The target is an HPr family phosphocarrier protein from Terribacillus.

Target sequence: MVKINLKFGADGGTARFATVLVSNAAQFSSHVFLKYKQKTVPVKNTPKSIMEIVDLDIRPFEDYQVIVDGPDEDHALFVYKLRLQEFQPDIQL

Starting nanobody, numbered sequentially along the chain: QVQLQESGGGLVQPGGSLRLSCAASGSVSGIALMGWYRQPPGKQREWVATILWDGQKWYADSVKGRFAISRDNAKNTVYLQMNDLKPEDTAVYYCNALAGRHQSWGQGTQVTVSS

Structure prediction before any mutation:
Amino acid sequence: MVKINLKFGADGGTARFATVLVSNAAQFSSHVFLKYKQKTVPVKNTPKSIMEIVDLDIRPFEDYQVIVDGPDEDHALFVYKLRLQEFQPDIQL
Amino acid sequence: QVQLQESGGGLVQPGGSLRLSCAASGSVSGIALMGWYRQPPGKQREWVATILWDGQKWYADSVKGRFAISRDNAKNTVYLQMNDLKPEDTAVYYCNALAGRHQSWGQGTQVTVSS
Repeated sequence: MVKINLKFGADGGTARFATVLVSNAAQFSSHVFLKYKQKTVPVKNTPKSIMEIVDLDIRPFEDYQVIVDGPDEDHALFVYKLRLQEFQPDIQL
Repeated sequence: QVQLQESGGGLVQPGGSLRLSCAASGSVSGIALMGWYRQPPGKQREWVATILWDGQKWYADSVKGRFAISRDNAKNTVYLQMNDLKPEDTAVYYCNALAGRHQSWGQGTQVTVSS
């Protein structure tokens, strides 16, 4: 089981965020989960998963986790890290 | 805000076909998905079909092979082609759209499948 901590950006587009998470899930044998505050939901290539993710109501600049558990977990986490870069806050130096 | 208007409902015999339409207006540029739900008489609303902006589609098991969702992006309209209709498909059909953080719902259109 592997995890990555991410911060949600200012864009506020949780619908698009959910579609990216869900669309990528089918390519892995590992189970993918999204954790926000006290809630953990599965990420699966289904419309139910899209709605569960949107219902978390992840607010701008708040932290969330992607959790992956299974035989290809390292590869899956790496792909999600790349795919979710667009939903992170802008880099400010 | 996104406004949704359904059309195309009606009375049809078992085995017949209907095509539902849902036109979106207002702040349509942020729509990530659109879909169809239905509420059978005396039952809770249930999911039917969803189409993403990129064209990916899903269907409830009860309608797979009989229903087809499609969209016309130029008209901001989604369609539900319903074939081989059965009495259990009788319901008010609702369109929905998800944009940003908000779901929008249409008023519903009645579909009645009866001999």

All structures and binding effects here are computed, and only experiments could confirm them.

The first candidate makes L98Y, G100R and R101Q in CDR3. L98 touches target A15 and V54, G100 forms a backbone hydrogen bond with target A15, and R101 makes a salt bridge with target D57. The predicted verdict is a setback. No reliable binding arrangement emerges. Losing the salt bridge may matter, but the swaps cannot be judged separately.

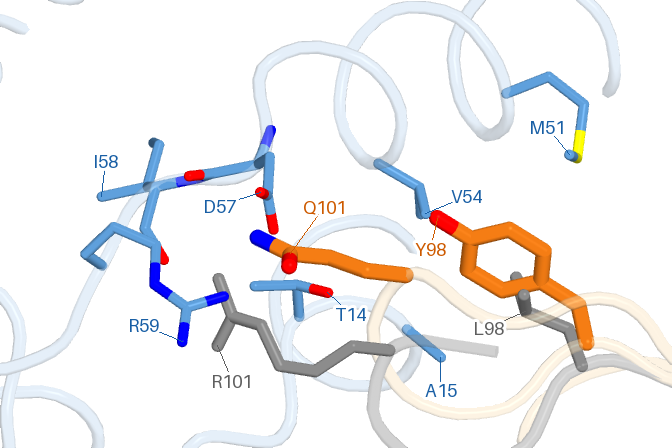
R101Q and L98Y near target A15, V54 and D57, overlaid on the earlier pose, with old side chains gray, new ones orange and target residues blue. These views use one predicted model apiece and draw its polar contacts as dashes; a bond that most other predictions lack is treated as absent in the text.

Next come Q56E and W58M in CDR2. Q56 hydrogen-bonds to target S23, while W58 bonds to the backbone of target N45 and covers T46, P47 and I50. This variant loses predicted affinity, and its placement is uncertain. Glutamate may sit poorly beside a neutral polar patch, though either swap could be responsible.

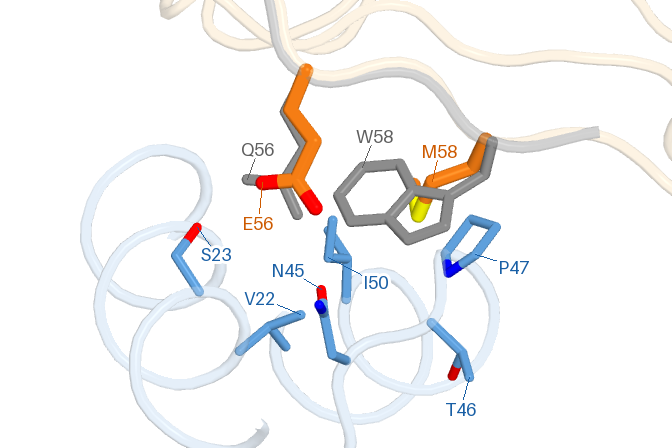
W58M and Q56E overlaid on the earlier pose, near target S23, N45 and P47.

L33F changes a CDR1 leucine that rests against target I50. According to the prediction, it makes the binder worse at holding the target. The model finds no convincing fit, perhaps because a rigid ring suits this spot less well than leucine.

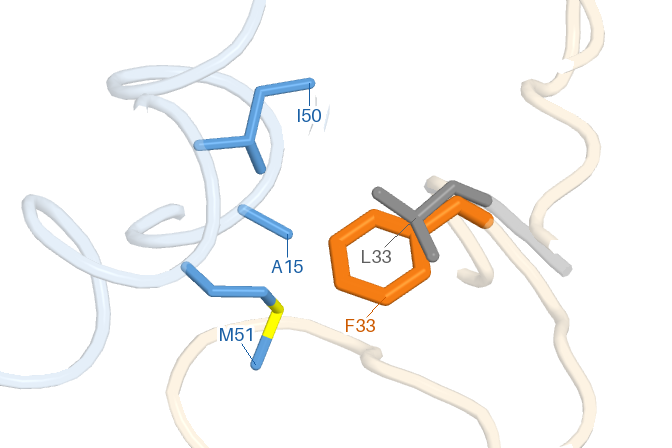
L33F near target A15, I50 and M51.

Another candidate pairs W58M with G100Q, replacing the tryptophan over target N45 to P47 and the glycine bonded to target A15. The thing to know about this pair is that it strengthens the modelled interaction, and it becomes the current lead. M58 still covers N45 to P47 but gives up the hydrogen bond and I50. Q100 keeps the backbone bond and reaches target G13. Binder W53 now touches and hydrogen-bonds to target T19, so a shift in seating may explain the gain.

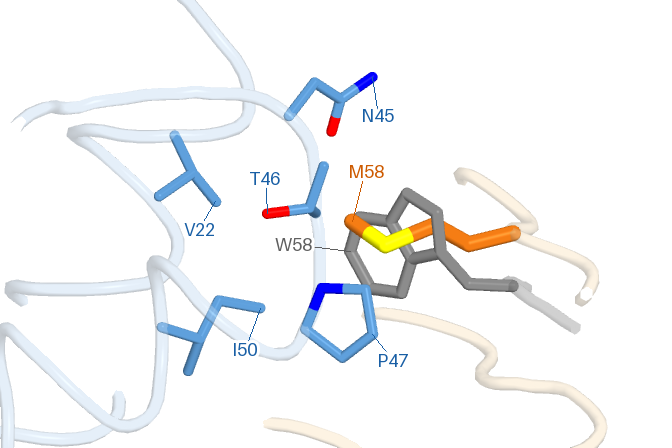
W58M near target N45, T46, P47 and I50.

T50L, Q56H and L98V follow. Binder T50, in CDR2, grazes target P47, Q56 hydrogen-bonds to target S23 and N45, and L98 touches target A15. Where these swaps are made, predicted affinity slips. With no dependable structure, the cause stays open, though histidine may not reproduce glutamine's bonds.

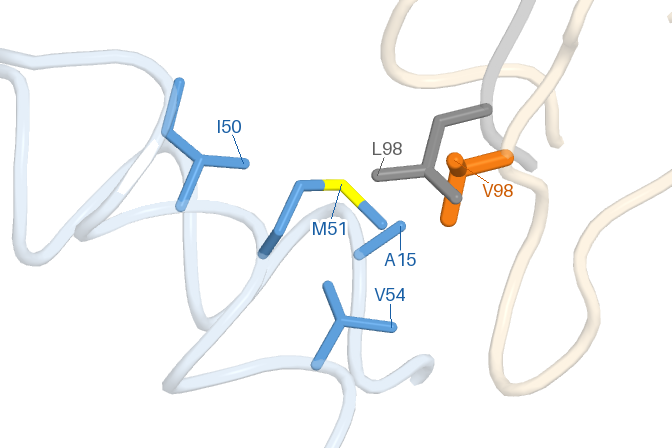
L98V near target A15, I50, M51 and V54.

A32G, L33H and L98G alter nonpolar contacts: A32, in CDR1, touches target A15 and R16, L33 meets target I50, and L98 meets A15. In summary, the prediction is a large setback, with no clear docking position. The glycines remove side chains and histidine adds polarity, plausibly eroding a hydrophobic patch.

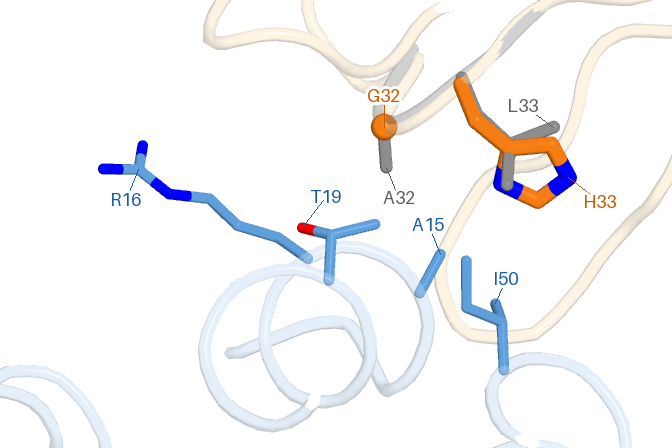
L33H and A32G overlaid on the earlier pose, near target A15, R16 and I50.

The next candidate carries A32I, M58S and Q100S. The outgoing residues touch, respectively, target A15 and R16, N45 to P47, and G13 and A15. This variant loses much of its predicted affinity and cannot be placed reliably. Serine may be too short to replace methionine, but the other swaps could also contribute.

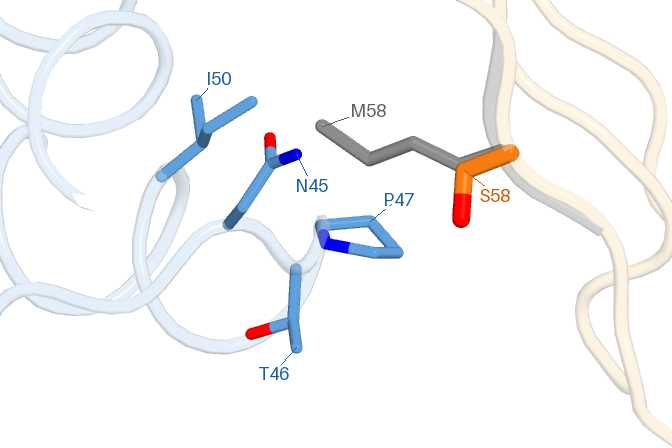
M58S overlaid on the earlier pose, near target N45, T46 and P47.

Q56Y replaces the glutamine bonded to target N45 and the backbone of S23. According to the prediction, it makes the binder far better at holding the target, and it joins the current lead. Y56 lies across S23, A26 and N45 and keeps the bond to N45. Binder L52 gains contact with target T19 and S23, while Q100 and R101 lose bonds to the target backbone. Tyrosine probably suits this site because its ring buries surface while its hydroxyl can still hydrogen-bond.

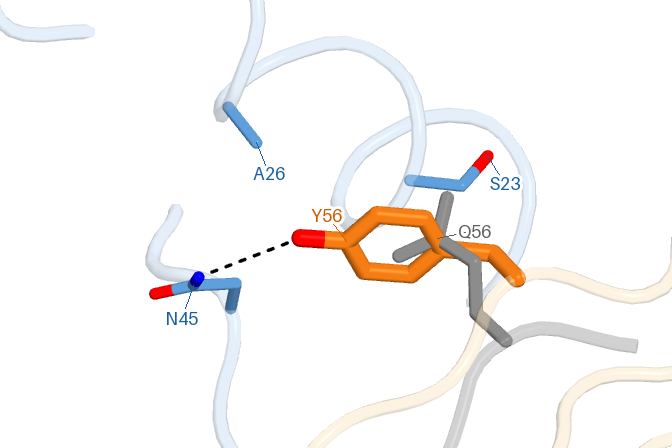
Q56Y near target S23, A26 and N45.

T50V and W53R change the threonine skimming target P47 and the CDR2 tryptophan lying on target R16 and T19. Together they weaken the modelled interaction. V50 meets P47 more fully, but R53 loses T19 and brings its positive charge close to R16. That repulsion and the lost contact probably outweigh any benefit from valine.

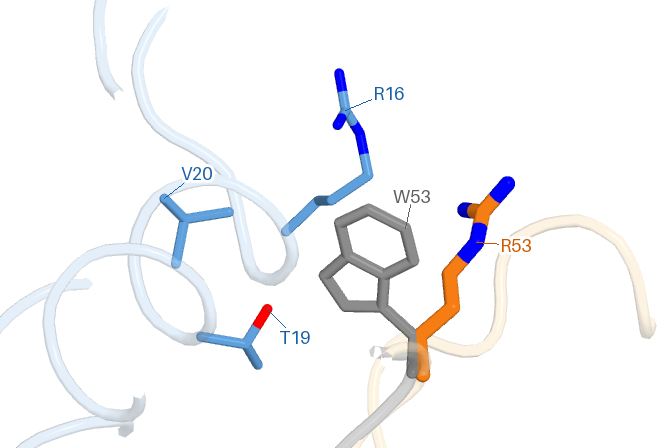
W53R near target R16, T19 and V20.

M58T replaces the methionine spanning target N45 to P47. Where it is made, predicted affinity falls steeply, and no trustworthy complex forms in the model. A short, branched, polar side chain probably cannot cover the stretch that methionine and tryptophan both reach.

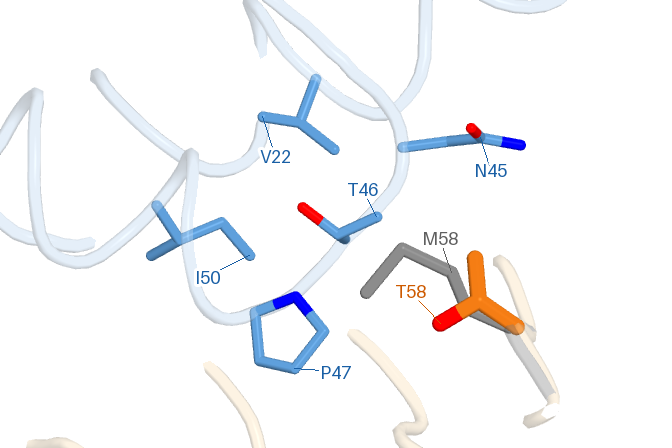
M58T overlaid on the earlier pose, near target N45, T46 and P47.

T50D puts an acid at the binder position that brushes target P47. The computed verdict is a large setback, leaving the binding geometry unresolved. Proline offers no partner for the charge, so shielding aspartate from water here is probably costly.

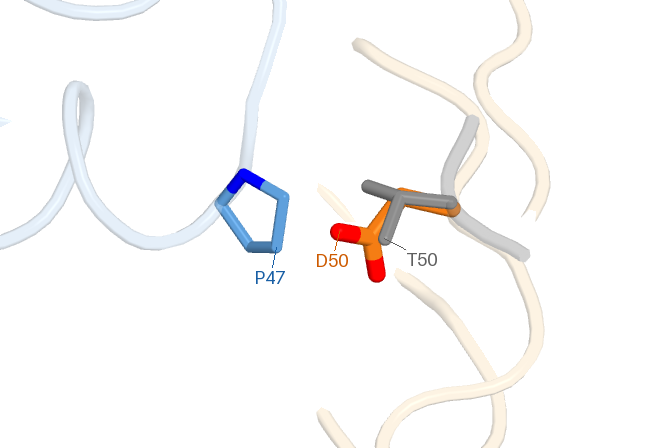
T50D beside target P47.

A32Y, D54F and A99R arrive together. A32 touches target A15 and R16, binder D54 in CDR2 hydrogen-bonds to target S23, and A99 in CDR3 has no lasting target contact. This variant gains predicted affinity and becomes the current lead. Y32 keeps alanine's partners, F54 lies on target T19 and S23, and R99 still makes no stable contact. Some contacts fade, including M58 with target P47 and Y56 with target A26. More aromatic cover on the helix is a plausible reason for the gain, though no swap is isolated.

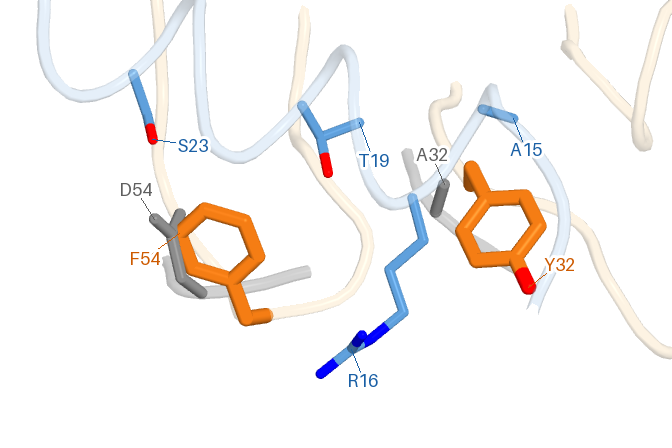
A32Y and D54F near target A15, R16, T19 and S23.

F54N replaces the ring resting on target T19 and S23. According to the prediction, it makes the binder worse at holding the target. N54 only grazes S23, and binder Q103 loses target M51. This suggests that nonpolar cover serves the site better than a small polar group.

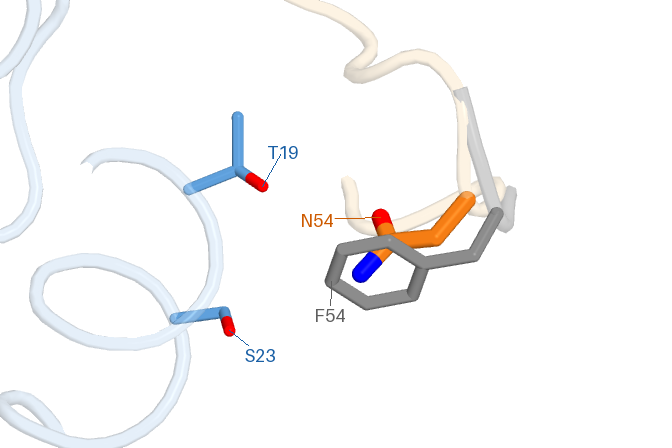
F54N near target T19 and S23.

L33N and Y56K change the leucine against target I50 and the tyrosine that touches and bonds to target S23 and N45. The thing to know is that they greatly weaken the modelled interaction. No credible arrangement is found. Asparagine is probably a poor match for isoleucine, and lysine lacks tyrosine's flat face.

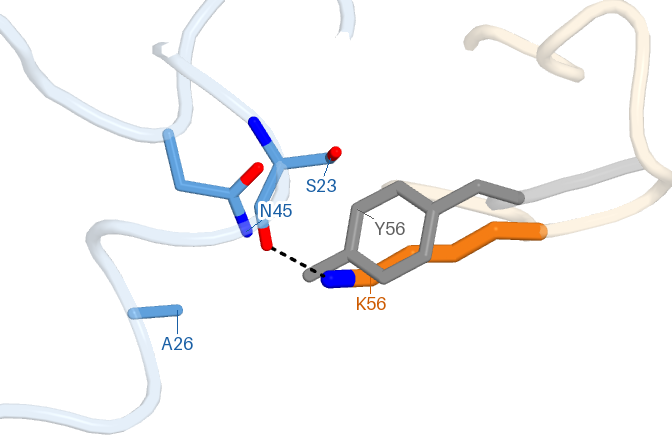
Y56K near target S23, A26 and N45.

T50Y, Y56H and L98E replace residues that, in order, skim target P47, bond to target S23 and N45, and now touch target M51. Where they are made, predicted affinity drops sharply, and the binder's position is uncertain. Crowding near P47, a shorter ring at 56 or a charge against M51 could each contribute.

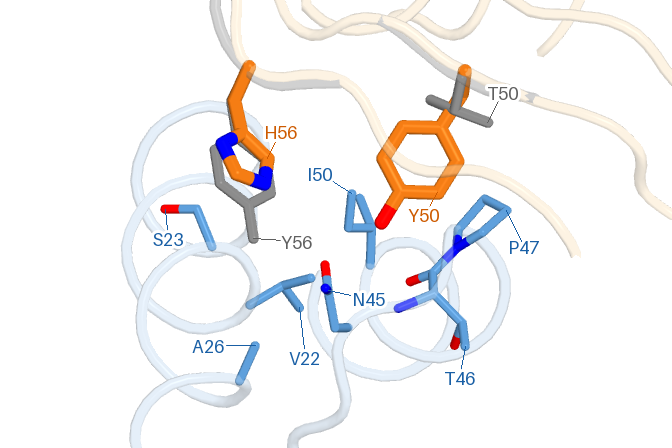
Y56H and T50Y overlaid on the earlier pose, near target S23, N45 and P47.

W53S and Y56S replace the rings over target R16 and T19 and over target S23 and N45. In summary, a large setback is predicted, without a dependable bound structure. Serine can hydrogen-bond, but it probably lacks the reach and surface of either ring.

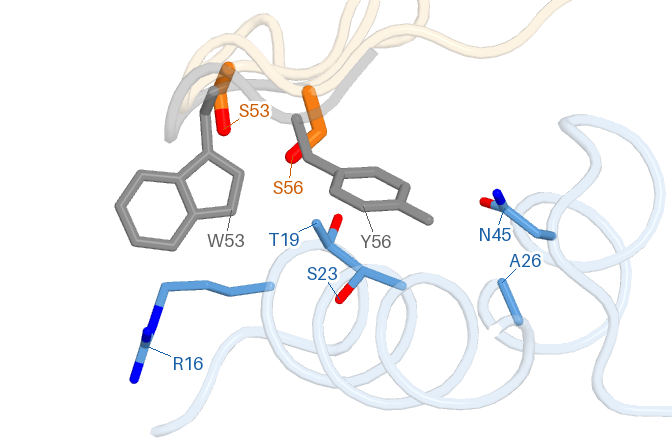
Y56S and W53S near target R16, T19, S23 and N45.

F54W enlarges the ring on target T19 and S23. This variant loses predicted affinity. W54 keeps both contacts and adds target V20, but neighboring binder W53 no longer rests against T19. The larger ring may disturb its neighbor, so extra contact need not help.

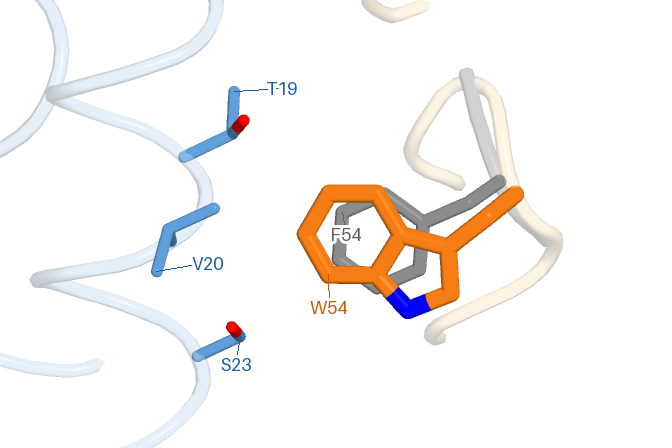
F54W near target T19, V20 and S23.

W53L replaces the tryptophan that lies on target R16 and T19 and hydrogen-bonds to T19. According to the prediction, it makes the binder far worse at holding the target. L53 makes no persistent contact, and the interface rearranges: binder F54 moves from target S23 to R16, and Y32 loses R16. Hydrophobicity alone seems insufficient, since leucine lacks both the broad ring and its hydrogen-bond donor.

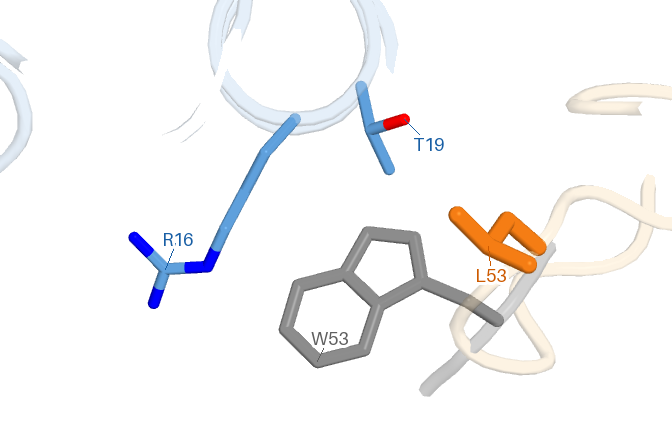
W53L near target R16 and T19.

The best design overall carries A32Y, D54F, Q56Y, W58M, A99R and G100Q. It is predicted to bind far better than the start, with moderate confidence in the modelled interface.

Final sequence: QVQLQESGGGLVQPGGSLRLSCAASGSVSGIYLMGWYRQPPGKQREWVATILWFGYKMYADSVKGRFAISRDNAKNTVYLQMNDLKPEDTAVYYCNALRQRHQSWGQGTQVTVSS

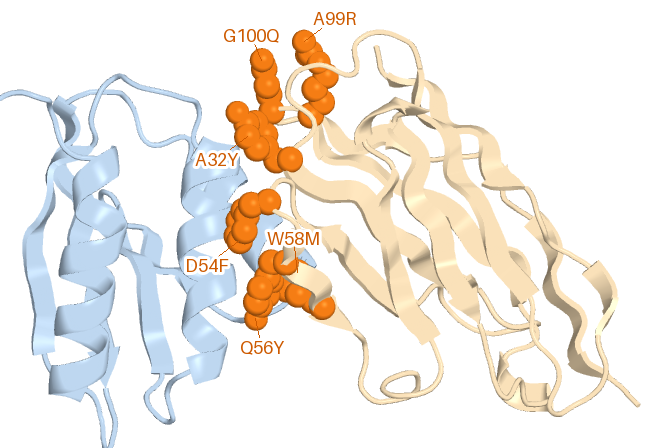
The final complex, with the target pale blue, the binder pale orange and side chains that differ from the start as orange spheres.

The predictions favor aromatic cover along the target helix from A15 to S23. Binder W53 supplies a broad ring and a hydrogen bond at target T19, F54 fits better than asparagine or tryptophan, and Y56 combines a ring with bonds to target S23 and N45. Y56 has the clearest evidence of a gain, while Y32, over target A15 and R16, is tested only alongside other swaps.

Around this core, the models favor leucine at binder 33 against target I50 and a long nonpolar side chain at 58 against target N45 and T46. The design also retains W47 on target T46 and P47, L98 and Q103 on target M51, and the salt bridge from R101 to target D57, though their individual worth is untested. The predictions argue against an acid at binder 50, a ring at 33, short polar residues at 58, shrinking the CDR2 aromatics and, more tentatively, a positive charge facing target R16.